Researcher: A histidine on a helix of BolA, a bacterial cell division protein, lies amid the site this antibody Fv is modelled against.

The target sequence is: MTADNIRQKLEEAFKPELIEIIDHSAAHAGHAGNKGGGHFHVTLVSTQFEGKSLVQRHQLVYQALGDMMKDEIHALGINALTPSENS

The starting design is: VH: QVQLQQSGPRLVRPSQTLSLTCAISGDSINSKDYLWSWIRQSPSRGLEWLGRTTFFKSWENDYAVSVKSRITVNPDTSRNQFTLQLNSVTPEDTALYYCARHTYFGGYIHSDFAYWGQGTLVTVSS VL: QSALTQPASVSGSPGQSITISCTGTSSDVRRYTSISWYQQHPDKAPKVLLYEVDERPSGVSSRFSGSKSGNTASLTISGLQAEDQADYHCSSLIYDFTVVFGGGTKLTVL

The two are predicted to dock like this:
Amino acid sequence: MTADNIRQKLEEAFKPELIEIIDHSAAHAGHAGNKGGGHFHVTLVSTQFEGKSLVQRHQLVYQALGDMMKDEIHALGINALTPSENS
Amino acid sequence: QVQLQQSGPRLVRPSQTLSLTCAISGDSINSKDYLWSWIRQSPSRGLEWLGRTTFFKSWENDYAVSVKSRITVNPDTSRNQFTLQLNSVTPEDTALYYCARHTYFGGYIHSDFAYWGQGTLVTVSS
Amino acid sequence: QSALTQPASVSGSPGQSITISCTGTSSDVRRYTSISWYQQHPDKAPKVLLYEVDERPSGVSSRFSGSKSGNTASLTISGLQAEDQADYHCSSLIYDFTVVFGGGTKLTVL
């Protein structure tokens, strides 16, 4: 569902060597102000992060997900690595 | 216990550079869990985030668009402190200036400013 | 002017619940999941009450809670007490991961 859409967008944008998506939404469903909406963590390994700062890597991921960040994704943890940082 | 202690001049003339220092005790400035920011407050603009420095793979800076052309935030690991330099000040830069810490953890950049300096009221006047 | 709009003031009586809103413009706020709330008493630095919309730091009373719907985040203070009289600020990480603050709300108790 939302995780599949996240995977599709990130694969298109980054062509990652590794992509892992963890859906934490069920763990947050009972909290006040959280209506069971999307809590996700993504790990990406891509050359697209070479030379990018922490903030720039987060910006690139947010840009790739676009409007999903407004509605479908409530919280997003990002571990964005270059291939050399993953070894 | 983490403490942020500010120092710097309280009166700056127009066109000069505003320089402030934030000394950190109880923690190391180069911890990769933290981001170190400058925030100012004035009656007309309220709270305004200016910029930050953080240690990720190297020292990285991020600045608010409104001041990006004039601001520098510098870490100093040997003194465990970071500085604000704001060039070409005008009376509109008169404000109460704070340093503050927020965190990076779990893959999130949080805006959880839990530790603040005591504040420095800087007046820009001729 | 602030990219996040808060009411200038709200008031309530001891024991009541009050809600303070924080609304972004469609052009300036892309992500409300990083909304945080601060309490500020006169002559003191702001104190974080909530971050990531509804997460309370250790030591913050459960009387403070947060929520978000669309472009509007809300801080709710239940069981209002005299010491809750203060200024309240919202903030958000925006699209470029810079931080913006709301204009602030003065809460008067009584």

Modeller: Every structure and binding outcome here is computed, and nothing is measured. Numbering is sequential along each chain, with H: and L: marking the antibody's heavy and light chains and no prefix for the target. That histidine is His58, which starts out against H:Tyr104, H:Ile109 and L:Phe97. Each variant is ranked against the best so far, the working design.

Researcher: What happens with L:Asp96 to Tyr, in CDR-L3? The aspartate's backbone hydrogen-bonds to Gln59.

Modeller: Predicted binding is essentially unchanged, so the aspartate stays. The tyrosine rests against His58 and Tyr62, but L:Phe97 loses His58 and Gln59, and H:Ile109 loses His58. The new contacts may simply replace old ones.

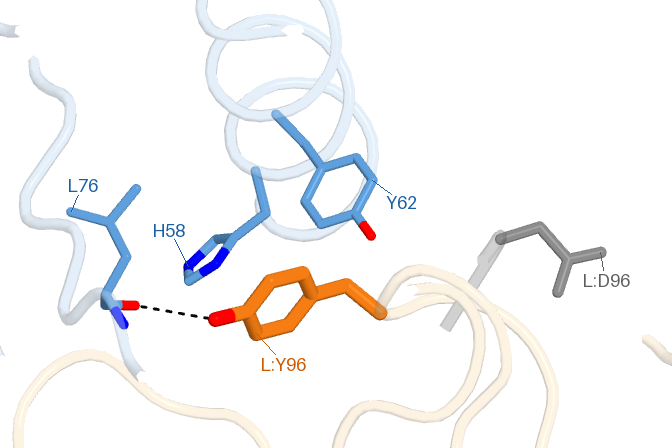
L:Asp96 to Tyr in the new pose, with the old side chain gray, the new one orange, and target His58, Tyr62 and Leu76 blue. Throughout, dashed lines are the polar contacts of just the one model drawn; some don't hold up in repeat predictions, and the text doesn't count them.

Researcher: And H:Phe56 to Asp? This CDR-H2 ring lies against Leu54 and Arg57.

Modeller: That is a large predicted loss, and the antibody cannot be placed reliably. A small, charged side chain probably cannot cover the leucine and the arginine's hydrocarbon stem as the ring does. Phenylalanine stays.

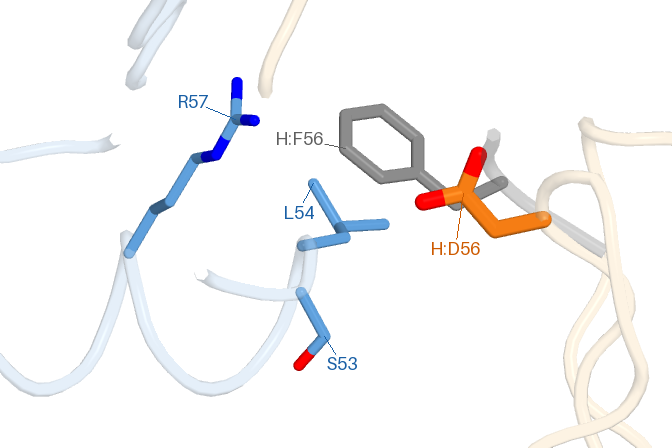
H:Phe56 to Asp, with target Ser53, Leu54 and Arg57.

Researcher: In CDR-H3, H:Gly106 only grazes His41 and Gly77. What about H:Gly106 to Asn?

Modeller: It is predicted to improve binding and enters the working design. The asparagine grazes the same residues, so the contacts do not explain the gain.

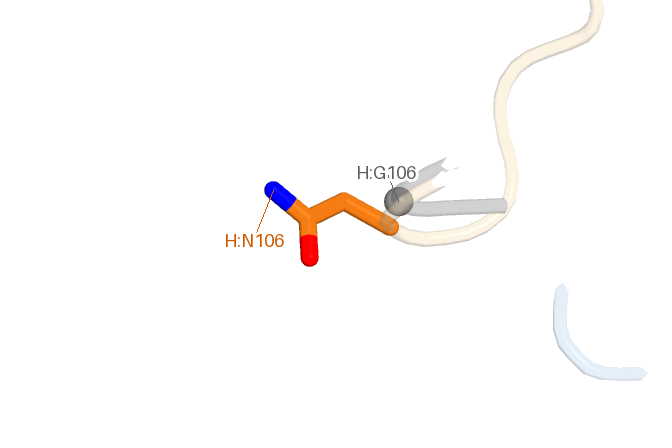
A close-up of H:Gly106 to Asn, with no target residue near enough to draw.

Researcher: How does L:Glu55 to Ser fare? The glutamate, in CDR-L2, just brushes His31.

Modeller: The predicted effect is negative, and glutamate is retained. The antibody adopts a different pose, with the serine faintly touching Val55. The glutamate might help set the orientation, though its slight contact is thin evidence.

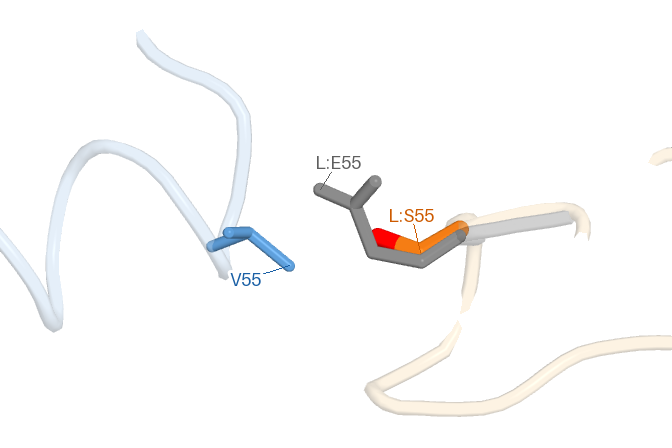
L:Glu55 to Ser near target Val55, with the old binder laid onto the new pose.

Researcher: Its neighbour hydrogen-bonds to His31 and the backbone of Ala32. What does L:Asp54 to Ser do?

Modeller: It is predicted to impair binding severely and is set aside. No dependable pose emerges. Serine is shorter and uncharged, so it plausibly fails to hold this target loop as the carboxylate does.

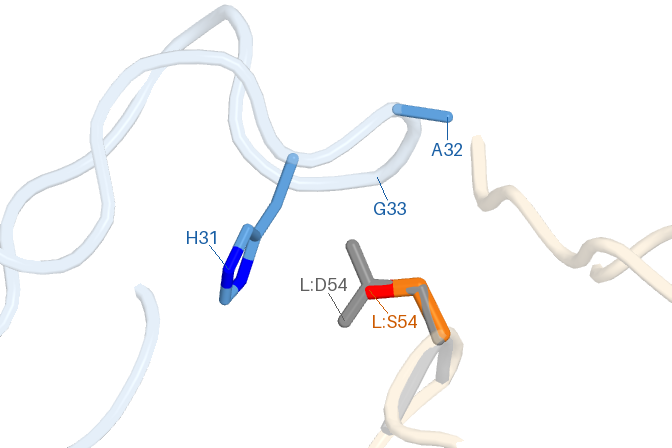
L:Asp54 to Ser, laid onto the earlier pose, with target His31, Ala32 and Gly33.

Researcher: Suppose H:Phe56 to Leu comes with L:Arg30 to Gln. The phenylalanine covers Leu54 and Arg57, while the CDR-L1 arginine lies along Met69 and Lys70.

Modeller: The pair is expected to hurt badly, and neither is kept. The pose is too uncertain to read contacts from. Both substitutions shrink side chains that meet the target, but this variant cannot separate their effects.

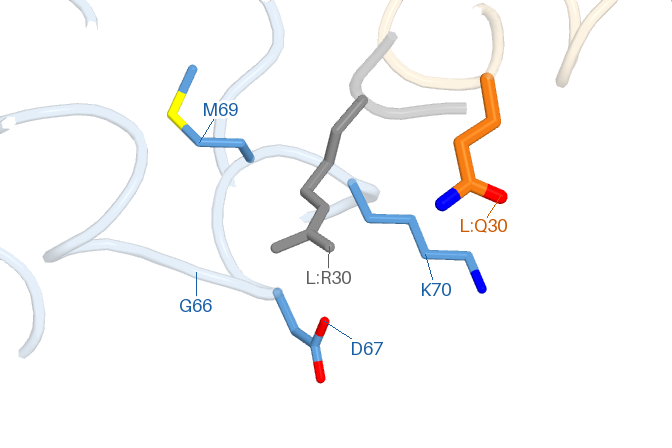
L:Arg30 to Gln, laid onto the earlier pose, with target Gly66, Asp67, Met69 and Lys70.

Researcher: What of H:Gly107 to Pro with H:Tyr108 to His? The glycine's backbone hydrogen-bonds to His58 and the Ile78 backbone. The tyrosine lies over the strand at Ala75, Leu76 and Gly77, bonding to the backbones of Phe40 and Gly77.

Modeller: Together they are predicted to diminish binding, so both are dropped. The pose shifts, the proline meets His41, and the histidine finds no lasting contact. H:Ile109 also leaves Leu54 and His58. Proline restricts the backbone and lacks an amide hydrogen, which could disturb pairing with the strand, but losing the tyrosine may matter as much.

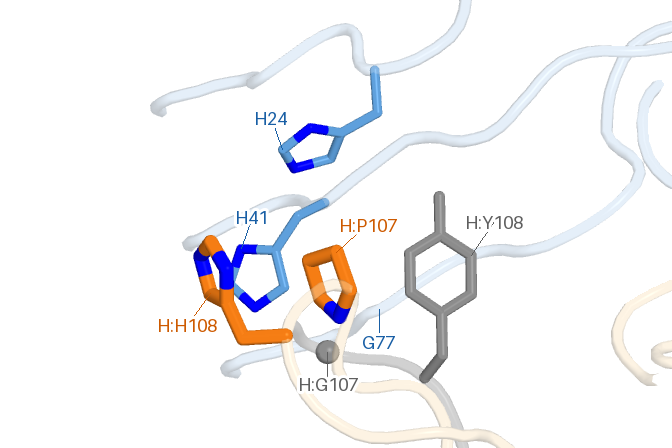
H:Gly107 to Pro and H:Tyr108 to His in the new pose, with target His24, His41 and Gly77.

Researcher: H:Tyr104 touches Leu54 and His58 and hydrogen-bonds to the Ile78 backbone. How does H:Tyr104 to Phe rank?

Modeller: It gives a predicted loss and is not carried forward. The antibody sits differently, with the ring against Val55 and His58. Perhaps a bulky ring without a polar tip favors another, poorer placement.

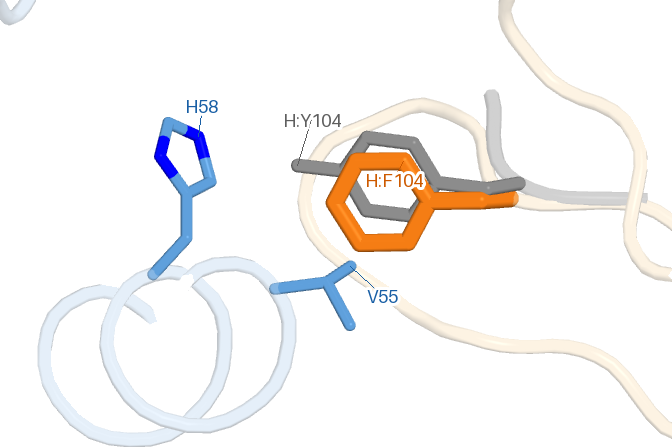
H:Tyr104 to Phe in the new pose, with target Val55 and His58.

Researcher: And H:Tyr104 to Asn, starting from those same tyrosine contacts?

Modeller: This one is predicted to boost binding and joins the working design. Asparagine only skims Leu54 and His58, with no bond to Ile78. H:Phe56 picks up Ser53, while H:Tyr108 loses its bond to Gly77. The original hydrogen bond at H:104 is therefore dispensable. A small polar residue may fit more easily here than either ring, though the contacts leave the reason open.

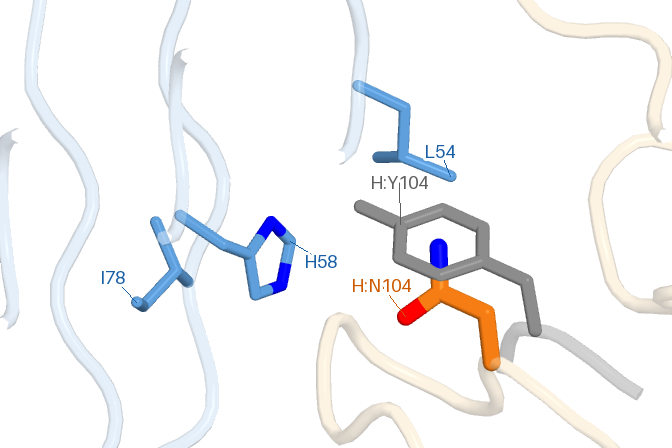
H:Tyr104 to Asn, with target Leu54, His58 and Ile78.

Researcher: Back in CDR-H2, what about H:Glu60 to Phe? The glutamate sits against Ser53 and hydrogen-bonds to the Leu54 backbone.

Modeller: The predicted effect is strongly negative, with no trustworthy pose, so glutamate remains. Leu54 begins a helix, where exposed backbone amides welcome a carboxylate. Phenylalanine cannot accept that hydrogen bond, and its bulk may also interfere.

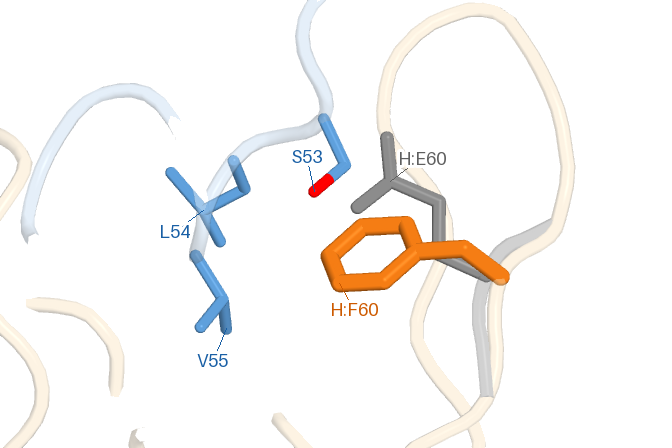
H:Glu60 to Phe, laid onto the earlier pose, with target Ser53, Leu54 and Val55.

Researcher: Consider H:Thr54 to Ile with H:Gly107 to Gln. The CDR-H2 threonine has no consistent target contact, and the glycine still bonds through its backbone to His58 and Ile78.

Modeller: That combination is expected to hurt, and the working design stands. The isoleucine hardly reaches Leu54. The glutamine keeps the His58 bond but not the one to Ile78, and H:Tyr108 loses its bond to Phe40, although the light chain gains contacts. A side chain at H:107 may crowd the strand, but neither substitution is tested alone.

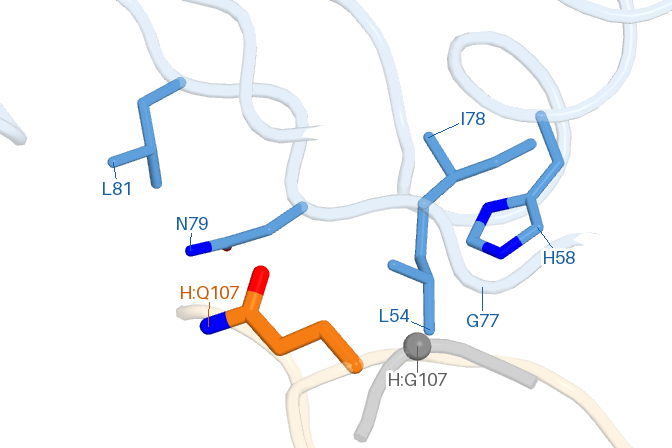
H:Gly107 to Gln, with target Leu54, His58, Gly77, Ile78, Asn79 and Leu81.

Researcher: The backbone of H:Asn106 now hydrogen-bonds to His41. What follows from H:Asn106 to Gly, restoring the starting residue?

Modeller: A predicted gain, so glycine returns to the working design. It lightly touches Asn79. H:Tyr108 gains His41, and H:Ile109 gains Val55 and a backbone bond to His58, while H:Gly107 loses its bond to Ile78. Both directions of this swap have now ranked higher, with H:Tyr104 to Asn in between, so the preference may depend on the rest of the loop.

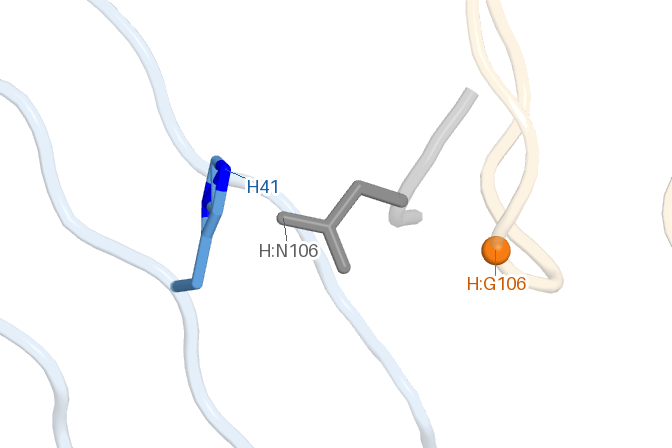
H:Asn106 to Gly, with target His41.

Researcher: L:Phe97 lies along the helix, against Val55, His58, Gln59 and Tyr62. What does L:Phe97 to Lys do?

Modeller: It is predicted to impair binding, and phenylalanine is kept. Lysine retains only Val55. L:Tyr95 and L:Asp96 pick up helix contacts, but H:Ile109 and L:Thr33 lose some. A flexible, charged chain probably covers this surface less well than a flat ring.

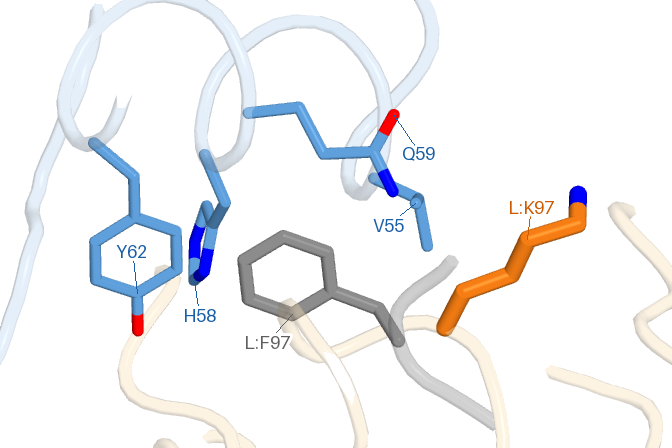
L:Phe97 to Lys, with target Val55, His58, Gln59 and Tyr62.

Researcher: What about H:Phe56 to Leu by itself? The ring still rests on Leu54 and Arg57.

Modeller: The predicted loss is large, no pose is credible, and the variant is discarded. This substitution could thus account for the earlier paired result, leaving the effect of L:Arg30 to Gln unknown. Since leucine and aspartate both fare poorly, the position seems to need the ring's size or shape, beyond mere hydrophobicity.

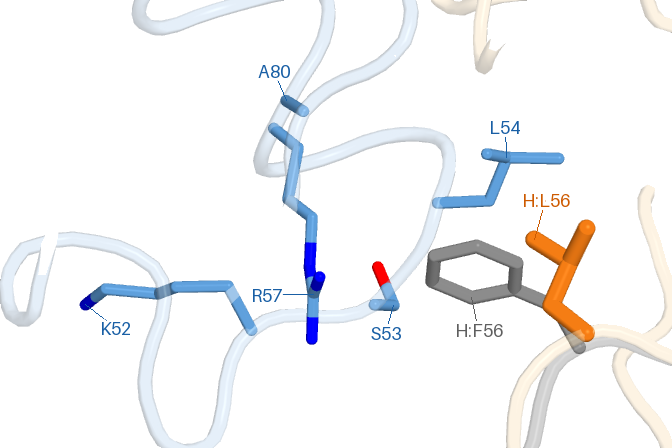
H:Phe56 to Leu, laid onto the earlier pose, with target Lys52, Ser53, Leu54, Arg57 and Ala80.

Researcher: How about H:Tyr108 to Arg with L:Asp96 to Tyr? The tyrosine now contacts His41, Gly77 and Ile78, and the aspartate scarcely meets Val55 and Gln59.

Modeller: The predicted effect is positive, and both enter the working design. In a shifted pose, the arginine lies along Ala75, Leu76 and Gly77, and the new tyrosine covers His58, Gln59 and Tyr62. H:Gly107 regains its backbone bonds to His58 and Ile78, though H:Ile109 loses its bond to His58. Strand and helix may now be covered better together. L:Asp96 to Tyr is neutral in the starting design, but the background differs here, so neither substitution takes sole credit.

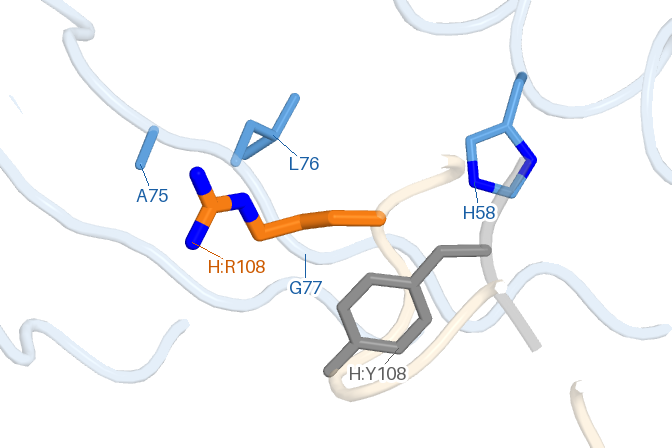
H:Tyr108 to Arg in the new pose, with target His58, Ala75, Leu76 and Gly77.

Researcher: And H:Glu60 to Asp with L:Tyr95 to Pro? The glutamate holds Ser53 and the Leu54 backbone. The tyrosine leans on Gln59 and Tyr62, its backbone bonding to Gln59.

Modeller: They are predicted to diminish binding sharply, and neither is adopted. The aspartate bonds to Ser53 instead of Leu54, and the proline makes no stable contact. L:Arg30 and L:Thr33 lose Tyr62, although L:Phe97 regains helix contacts. The shorter acid, the missing ring or proline's rigidity could each contribute.

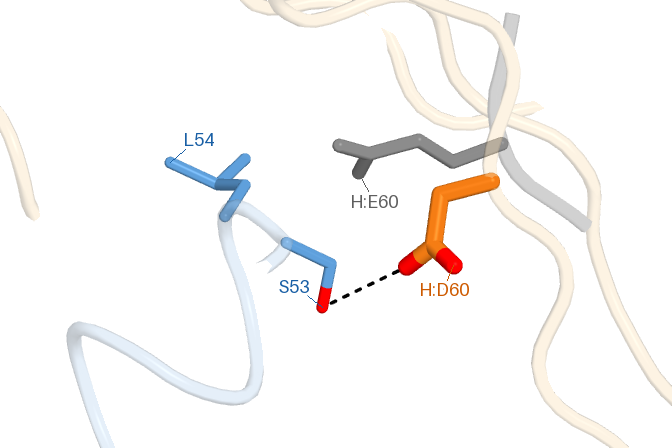
H:Glu60 to Asp, with target Ser53 and Leu54.

Researcher: Which design ranks highest overall?

Modeller: The one carrying H:Tyr104 to Asn, H:Tyr108 to Arg and L:Asp96 to Tyr. It shows a large predicted gain over the start, and its interface is modelled with confidence.

Its sequence is: VH: QVQLQQSGPRLVRPSQTLSLTCAISGDSINSKDYLWSWIRQSPSRGLEWLGRTTFFKSWENDYAVSVKSRITVNPDTSRNQFTLQLNSVTPEDTALYYCARHTNFGGRIHSDFAYWGQGTLVTVSS VL: QSALTQPASVSGSPGQSITISCTGTSSDVRRYTSISWYQQHPDKAPKVLLYEVDERPSGVSSRFSGSKSGNTASLTISGLQAEDQADYHCSSLIYYFTVVFGGGTKLTVL

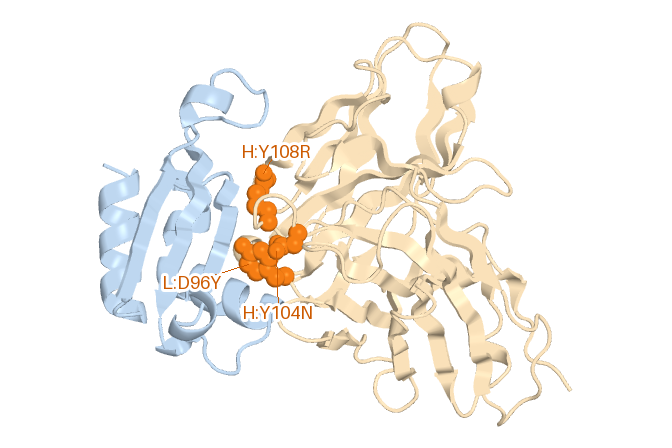
The whole final complex, with the target pale blue, the binder pale orange and side chains that differ from the start as orange spheres.

Researcher: So what does this target want from a binder?

Modeller: The predictions favor an aromatic ring at H:56 over Leu54 and Arg57, and glutamate at H:60 reaching the start of the helix. Along that helix they favor phenylalanine at L:97, with tyrosines at L:95 and L:96 supported only by paired substitutions. In CDR-L2, both L:Asp54 and L:Glu55 rank above serine.

Between helix and strand, they favor a small polar asparagine at H:104 and, alongside it, glycine at H:106. Glycine at H:107 and a long arginine at H:108 appear to suit the strand, again on paired evidence. They argue against shrinking H:Phe56, putting phenylalanine at H:60 or H:104, or placing lysine at L:97, and more tentatively against proline where the binder's backbone bonds to the target.